# Fitting a nanobody to a bacterial bAvd-like domain

The site on this bacterial bAvd-like domain-containing protein poses a mixed chemical problem. Its helices display greasy side chains among glutamates and lysines, so a binder must cover nonpolar surface without stranding charges away from water.

Target sequence: MTLANKPKLYLAMYKFIKYLYTLVHNFPKEYKYSLGENILQSGWETLDDIVFANNLPNTKKKPYIKRACGNFERLILKLHMAFKLKLFSPKQMEFIILHEVEIEKMLKGWYKWANQKY

Starting nanobody: QVQLVESGGGLVQAGGSLRLSCAASGYTISTYDNGWYRQAPGKERELVAGIFIRWEKIYYADSVKGRFTISRDNAKNTVYLQMNSLKPEDTAVYYCAAFRGSIDSEDYWGQGTQVTVSS

Computed backbone of the complex, before any changes:
Amino acid sequence: MTLANKPKLYLAMYKFIKYLYTLVHNFPKEYKYSLGENILQSGWETLDDIVFANNLPNTKKKPYIKRACGNFERLILKLHMAFKLKLFSPKQMEFIILHEVEIEKMLKGWYKWANQKY
Amino acid sequence: QVQLVESGGGLVQAGGSLRLSCAASGYTISTYDNGWYRQAPGKERELVAGIFIRWEKIYYADSVKGRFTISRDNAKNTVYLQMNSLKPEDTAVYYCAAFRGSIDSEDYWGQGTQVTVSS
Repeated sequence: MTLANKPKLYLAMYKFIKYLYTLVHNFPKEYKYSLGENILQSGWETLDDIVFANNLPNTKKKPYIKRACGNFERLILKLHMAFKLKLFSPKQMEFIILHEVEIEKMLKGWYKWANQKY
Repeated sequence: QVQLVESGGGLVQAGGSLRLSCAASGYTISTYDNGWYRQAPGKERELVAGIFIRWEKIYYADSVKGRFTISRDNAKNTVYLQMNSLKPEDTAVYYCAAFRGSIDSEDYWGQGTQVTVSS
């Protein structure tokens, strides 16, 4: 087990949620309190599962790591919808992609570790 | 079995050009995101260029914009990185990677090819 990756994953996800608040703040009103709130909620659900899994014994982490992965996939789908609706710029998309790649790498690594051990 | 094999690295003078190739087998490159990463000694591996199919986006790090070009040849199942106007700070081991957004999917990495840019 690599305990060193857990603080990095938490921090990366926390920073991403902070960025998502700035992104959603600038949505037009018709999207801010619907898709925008849904995006923010999916972000928090992902971080909540990361925190919950981190606080469990290693033998019990796997289902919550998998749930965090699923919530992150749903978050990315909603952000893709927001992009298709022209709700953020190509430069903002690049920042999202960098966050996505980093977080997915860590979530996949954590799930692979849990799946191989337990 | 998935394999990624990089080639085209080497020693080049500053201002020169290199073309890196990443030949893929065991999967179809057009169904994956593809990226080139680099790692200099003592530094973290960083994404240099990427083709992100879900986003319909080609990404370049700021340090290489205008100098590097990522492309792919689906018929040859190969991803390329054209590197122009090379600088000593581009010296690194370059890795190609293939990945998907699905958390259950495996990420695949090549073994790396050394690029050394002399001043």

All structures and outcomes here are computed, with each effect judged by comparing modelled interfaces rather than by experiment. Residues are numbered sequentially along each chain, not by an antibody scheme. Every mutation is in the nanobody, and each trial is compared with the parent sequence, the best design so far.

## Glu106Asp

What does Glu106Asp do in CDR3?

Prediction: The variant scores level with the parent sequence. Both acids form a salt bridge with target Lys112, so the shorter reach appears sufficient. Glu106 stays.

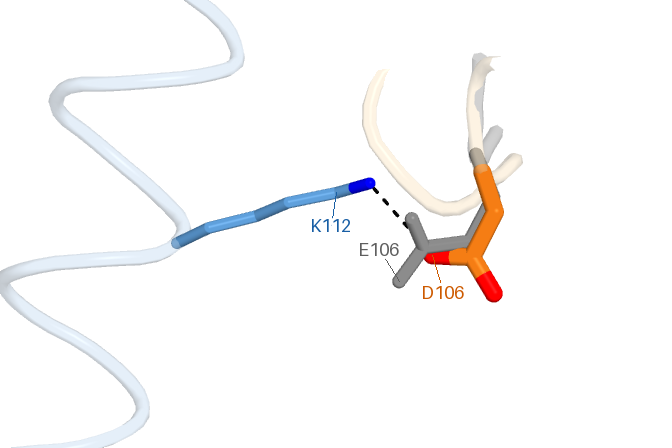
Glu106Asp beside target Lys112, with the old side chain gray, the new one orange and target residues blue. In every panel, a dashed line is a polar contact in that particular model; the text goes by what most predictions agree on, which may be fewer bonds.

## Phe99Met

How does Phe99Met fare in CDR3?

Prediction: Modelled binding is essentially unchanged. Phenylalanine only grazes target Val101 and Lys108, and methionine makes no lasting contact, suggesting there is little to lose. Phe99 stays.

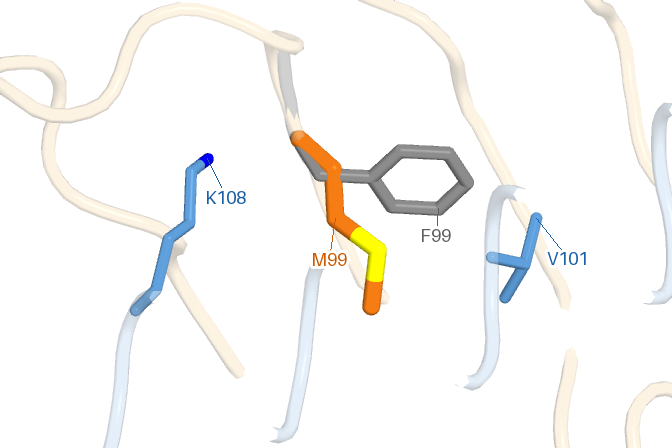
Phe99Met with target Val101 and Lys108.

## Tyr59Gly/Arg100Tyr/Glu106Arg

What follows from Tyr59Gly/Arg100Tyr/Glu106Arg?

Prediction: The trio scores far below the parent sequence and is dropped. No reliable pose emerges. In the parent, CDR2's Tyr59 rests on target Glu94 and Leu98, Arg100 makes a backbone hydrogen bond to target Lys108, and Glu106 pairs with target Lys112. Lost packing and charge reversal are plausible but inseparable causes.

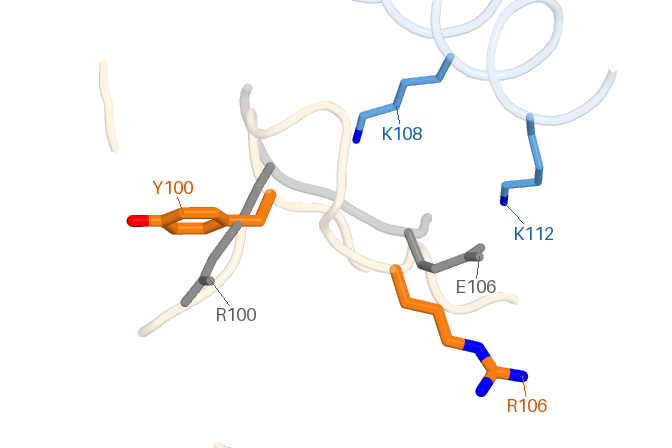
Arg100Tyr/Glu106Arg with target Lys108 and Lys112.

## Phe99Leu/Ser102Asn

Does Phe99Leu/Ser102Asn in CDR3 matter?

Prediction: The modelled interaction holds steady. Leu99 skims target Val101, while Asn102, like serine, brushes target Glu73 and Lys108. Binder Ser105 and Asp107 gain contacts with that lysine, to no net benefit. Neither mutation is kept.

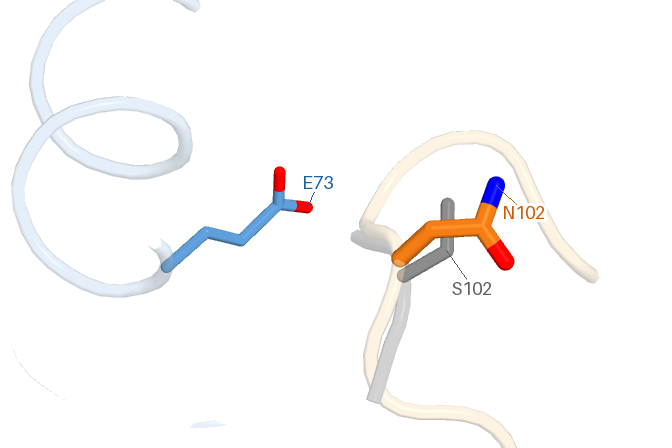
Ser102Asn near target Glu73.

## Ser105Val

What is the effect of Ser105Val in CDR3?

Prediction: It scores about the same. Serine hydrogen-bonds to target Lys108; valine does so through its backbone, as binder Ser102 now does too. The hydroxyl seems dispensable, but the parent sequence stands.

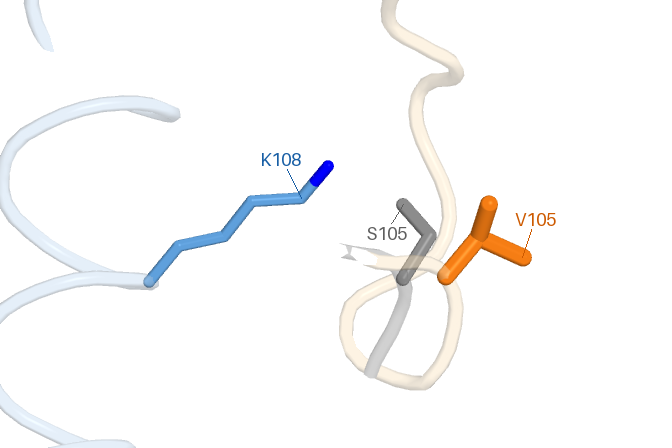
Ser105Val beside target Lys108.

## Trp55Gln/Asp104Pro/Asp107Pro

Where does Trp55Gln/Asp104Pro/Asp107Pro lead?

Prediction: The modelled interaction gets much weaker, and the pose becomes uncertain. In the parent, CDR2's Trp55 lies against target Leu79, His80, Phe83, Phe88, Met93, Ile96 and Ile97 and hydrogen-bonds to Glu100. Glutamine offers far less nonpolar surface. The prolines may also distort CDR3, where Asp104 grazes target Tyr111 and Asp107 pairs with target Lys108. All three are discarded.

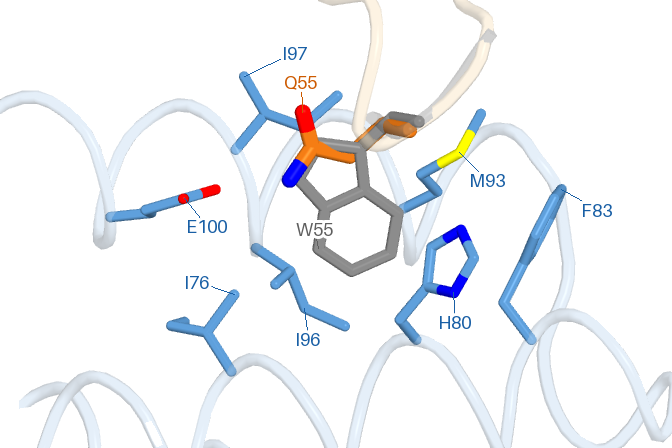
Trp55Gln, laid onto the parent's pose, among target residues including His80, Phe83, Met93 and Glu100.

## Phe99Trp/Gly101Ser

How does Phe99Trp/Gly101Ser play out in CDR3?

Prediction: The pair is predicted to boost binding and is carried forward. Trp99 grazes target Val101 and Lys108 as phenylalanine did. Ser101 brushes target Glu100 and Glu104, where glycine brushed Glu73 and Glu104, and binder Ile103 loses its backbone hydrogen bond to Glu73. These contacts do not explain the gain; replacing flexible glycine might steady the loop.

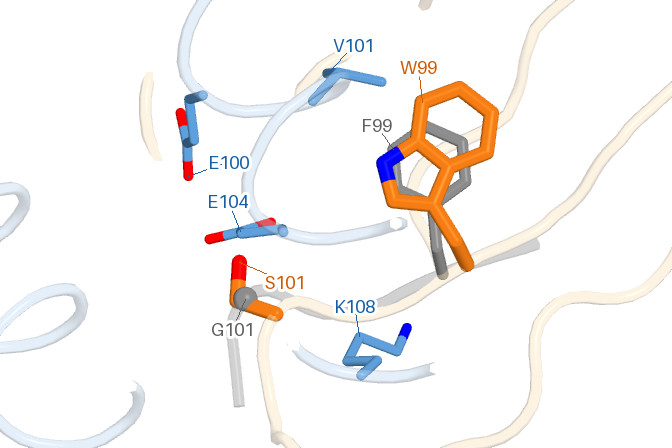
Phe99Trp/Gly101Ser with target Glu100, Val101, Glu104 and Lys108.

## Tyr59Lys/Ile103Leu/Asp107Thr

What comes of Tyr59Lys/Ile103Leu/Asp107Thr?

Prediction: The set is expected to diminish binding sharply and is rejected. The variant finds no dependable placement. It replaces the ring on target Glu94 and Leu98, reshapes the side chain on target Cys69 and Tyr111, and removes the acid paired with target Lys108. This trial cannot apportion blame.

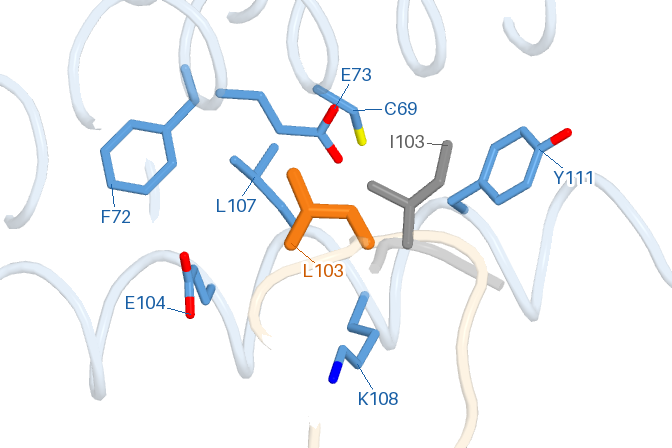
Ile103Leu near target residues including Cys69, Lys108 and Tyr111.

## Phe52Tyr

What does Phe52Tyr do in CDR2?

Prediction: It scores far below the parent sequence. Both rings sit against target Ile97 and Val101, so the contacts alone give no explanation. The added hydroxyl may be costly to bury in such nonpolar surroundings. Phe52 stays.

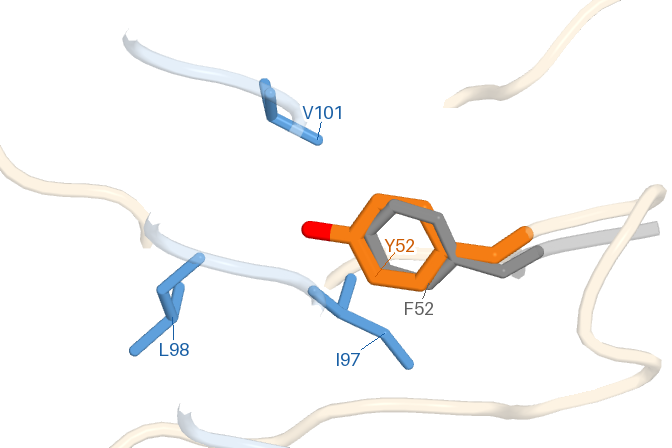
Phe52Tyr with target Ile97, Leu98 and Val101.

## Trp55Phe/Ile103Thr

How does the interface respond to Trp55Phe/Ile103Thr?

Prediction: The modelled interaction weakens greatly, and both mutations are dropped. Phe55 touches target Ile76, His80 and Met93, giving up much of tryptophan's packing and its hydrogen bond to Glu100. Binder Lys57 also loses its salt bridge to target Glu94. Thr103 keeps target Cys69, trades Tyr111 for Lys108 and hydrogen-bonds to Glu73, evidently without rescuing the pair.

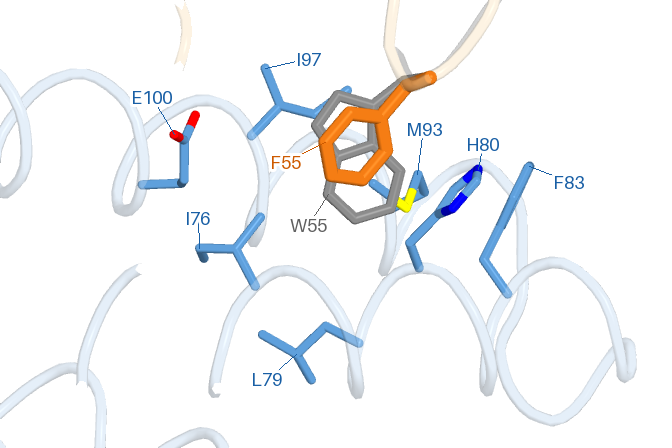
Trp55Phe among target residues including Ile76, His80, Met93 and Glu100.

## Lys57His

What happens with Lys57His in CDR2?

Prediction: The modelled interaction gets stronger, and His57 joins the parent sequence. Lysine lies along target Met93, Glu94 and Ile97, forming a salt bridge with Glu94. Histidine keeps the first two contacts and hydrogen-bonds to Glu94 instead. A compact ring may supply a polar partner with less loss of flexibility.

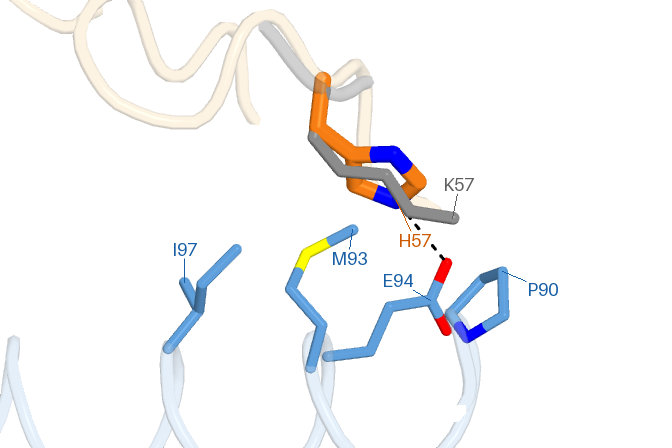
Lys57His with target Pro90, Met93, Glu94 and Ile97.

## Trp55Phe/Ile58Thr/Asp107Glu

How does Trp55Phe/Ile58Thr/Asp107Glu fare?

Prediction: It scores far below the parent sequence and is set aside. No trustworthy pose remains. In the parent, Ile58 only skims target Glu94, and Asp107 pairs with target Lys108 through a charge that glutamate preserves. Losing tryptophan's broad packing is therefore the likeliest cause, though it is not isolated.

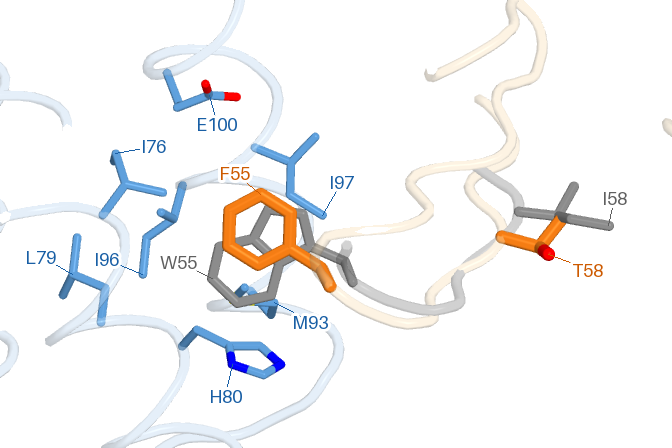
Trp55Phe/Ile58Thr with target residues including His80, Met93, Ile97 and Glu100.

## Tyr59Lys

What is the effect of Tyr59Lys alone?

Prediction: Computed binding falls steeply, so Tyr59 stays. Lysine still lies against target Glu94 and Leu98 but forms no salt bridge with the glutamate. An unpaired charge beside leucine is probably a poor substitute for nonpolar bulk.

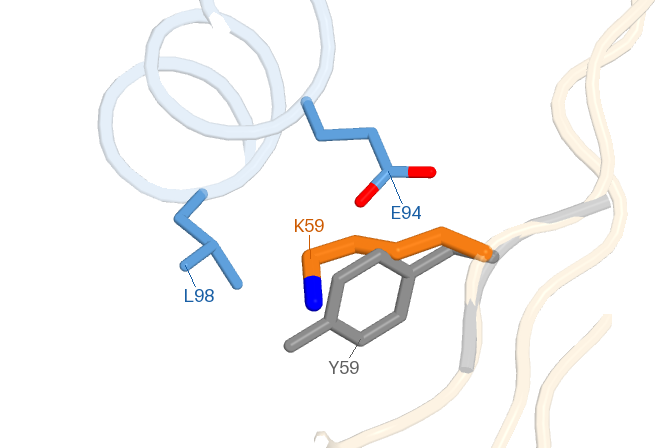
Tyr59Lys with target Glu94 and Leu98.

## Trp55Leu

What does Trp55Leu do on its own?

Prediction: It is predicted to diminish binding and is not kept. Leucine touches target Ile76 and Ile97 and makes a backbone hydrogen bond to His80, but loses most of tryptophan's packing and the bond to Glu100. Neighbours shift too: binder Arg54 and His57 lose their hydrogen bonds to target His80 and Glu94, respectively. Being nonpolar seems insufficient here.

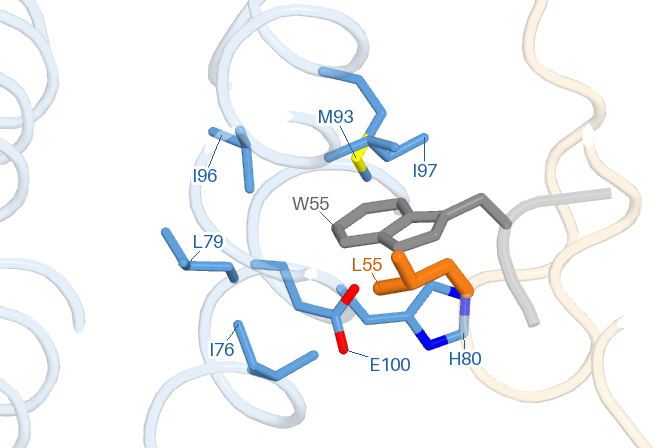
Trp55Leu among target residues including Ile76, His80, Ile97 and Glu100.

## Asp33Asn/Tyr59Leu/Ser102Asn

What follows from Asp33Asn/Tyr59Leu/Ser102Asn?

Prediction: The trio scores above the parent sequence and is carried forward. Leu59 retains tyrosine's contacts with target Glu94 and Leu98 and adds Ile97, which binder His57 now also touches. Position 33 in CDR1 has no steady target contact either way, Asn102 merely brushes target Lys108, and binder Glu56 loses its salt bridge to target Lys84. Better nonpolar packing is plausible, but no single mutation can take the credit.

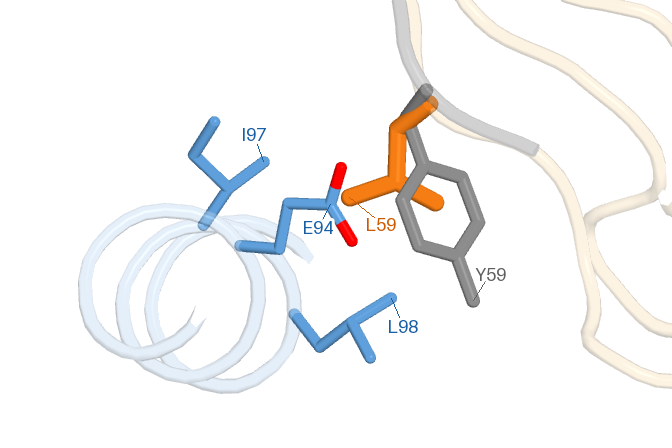
Tyr59Leu with target Glu94, Ile97 and Leu98.

## Ile58Ser

Does Ile58Ser in CDR2 matter?

Prediction: Modelled binding is about even. Both side chains only skim target Glu94, which probably explains the tolerance. Ile58 stays.

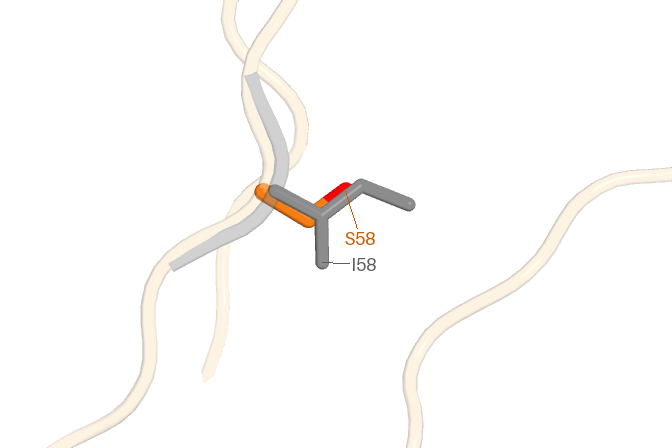
Ile58Ser, with no target residue close enough to be drawn.

## What this target wants from a binder

The best design carries Asp33Asn/Lys57His/Tyr59Leu/Phe99Trp/Gly101Ser/Ser102Asn and scores far above the starting nanobody, with a confidently modelled interface.

Final sequence: QVQLVESGGGLVQAGGSLRLSCAASGYTISTYNNGWYRQAPGKERELVAGIFIRWEHILYADSVKGRFTISRDNAKNTVYLQMNSLKPEDTAVYYCAAWRSNIDSEDYWGQGTQVTVSS

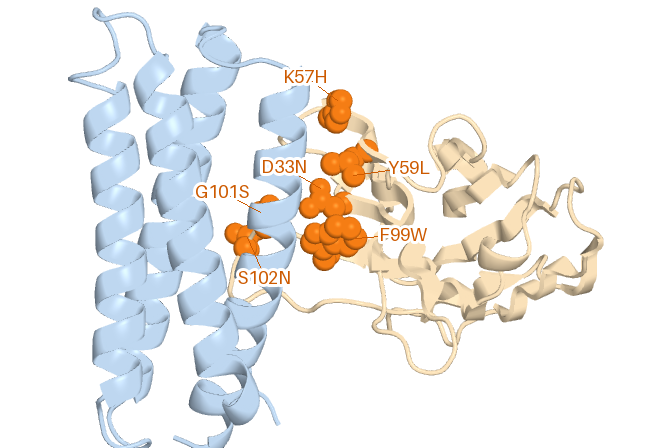
The final complex, with the target pale blue, the binder pale orange and side chains that differ from the start as orange spheres.

The predictions favor a CDR2 that covers the target's nonpolar patch around Met93, Ile97, Leu98 and Val101. They prefer tryptophan at binder position 55, combining broad packing with a hydrogen bond to target Glu100, and phenylalanine at 52. Position 57 does better with histidine than lysine beside target Glu94, and 59 suits an uncharged packing residue such as leucine or tyrosine.

In CDR3, the favored design keeps Ile103 against target Cys69 and acids at 106 and 107 facing target Lys112 and Lys108, although their necessity is not isolated. Binder positions 58, 99, 102 and 105 tolerate the substitutions tried.

The predictions argue against shrinking the binder's Trp55, adding a hydroxyl to Phe52 or placing lysine at 59, even with a target glutamate close by.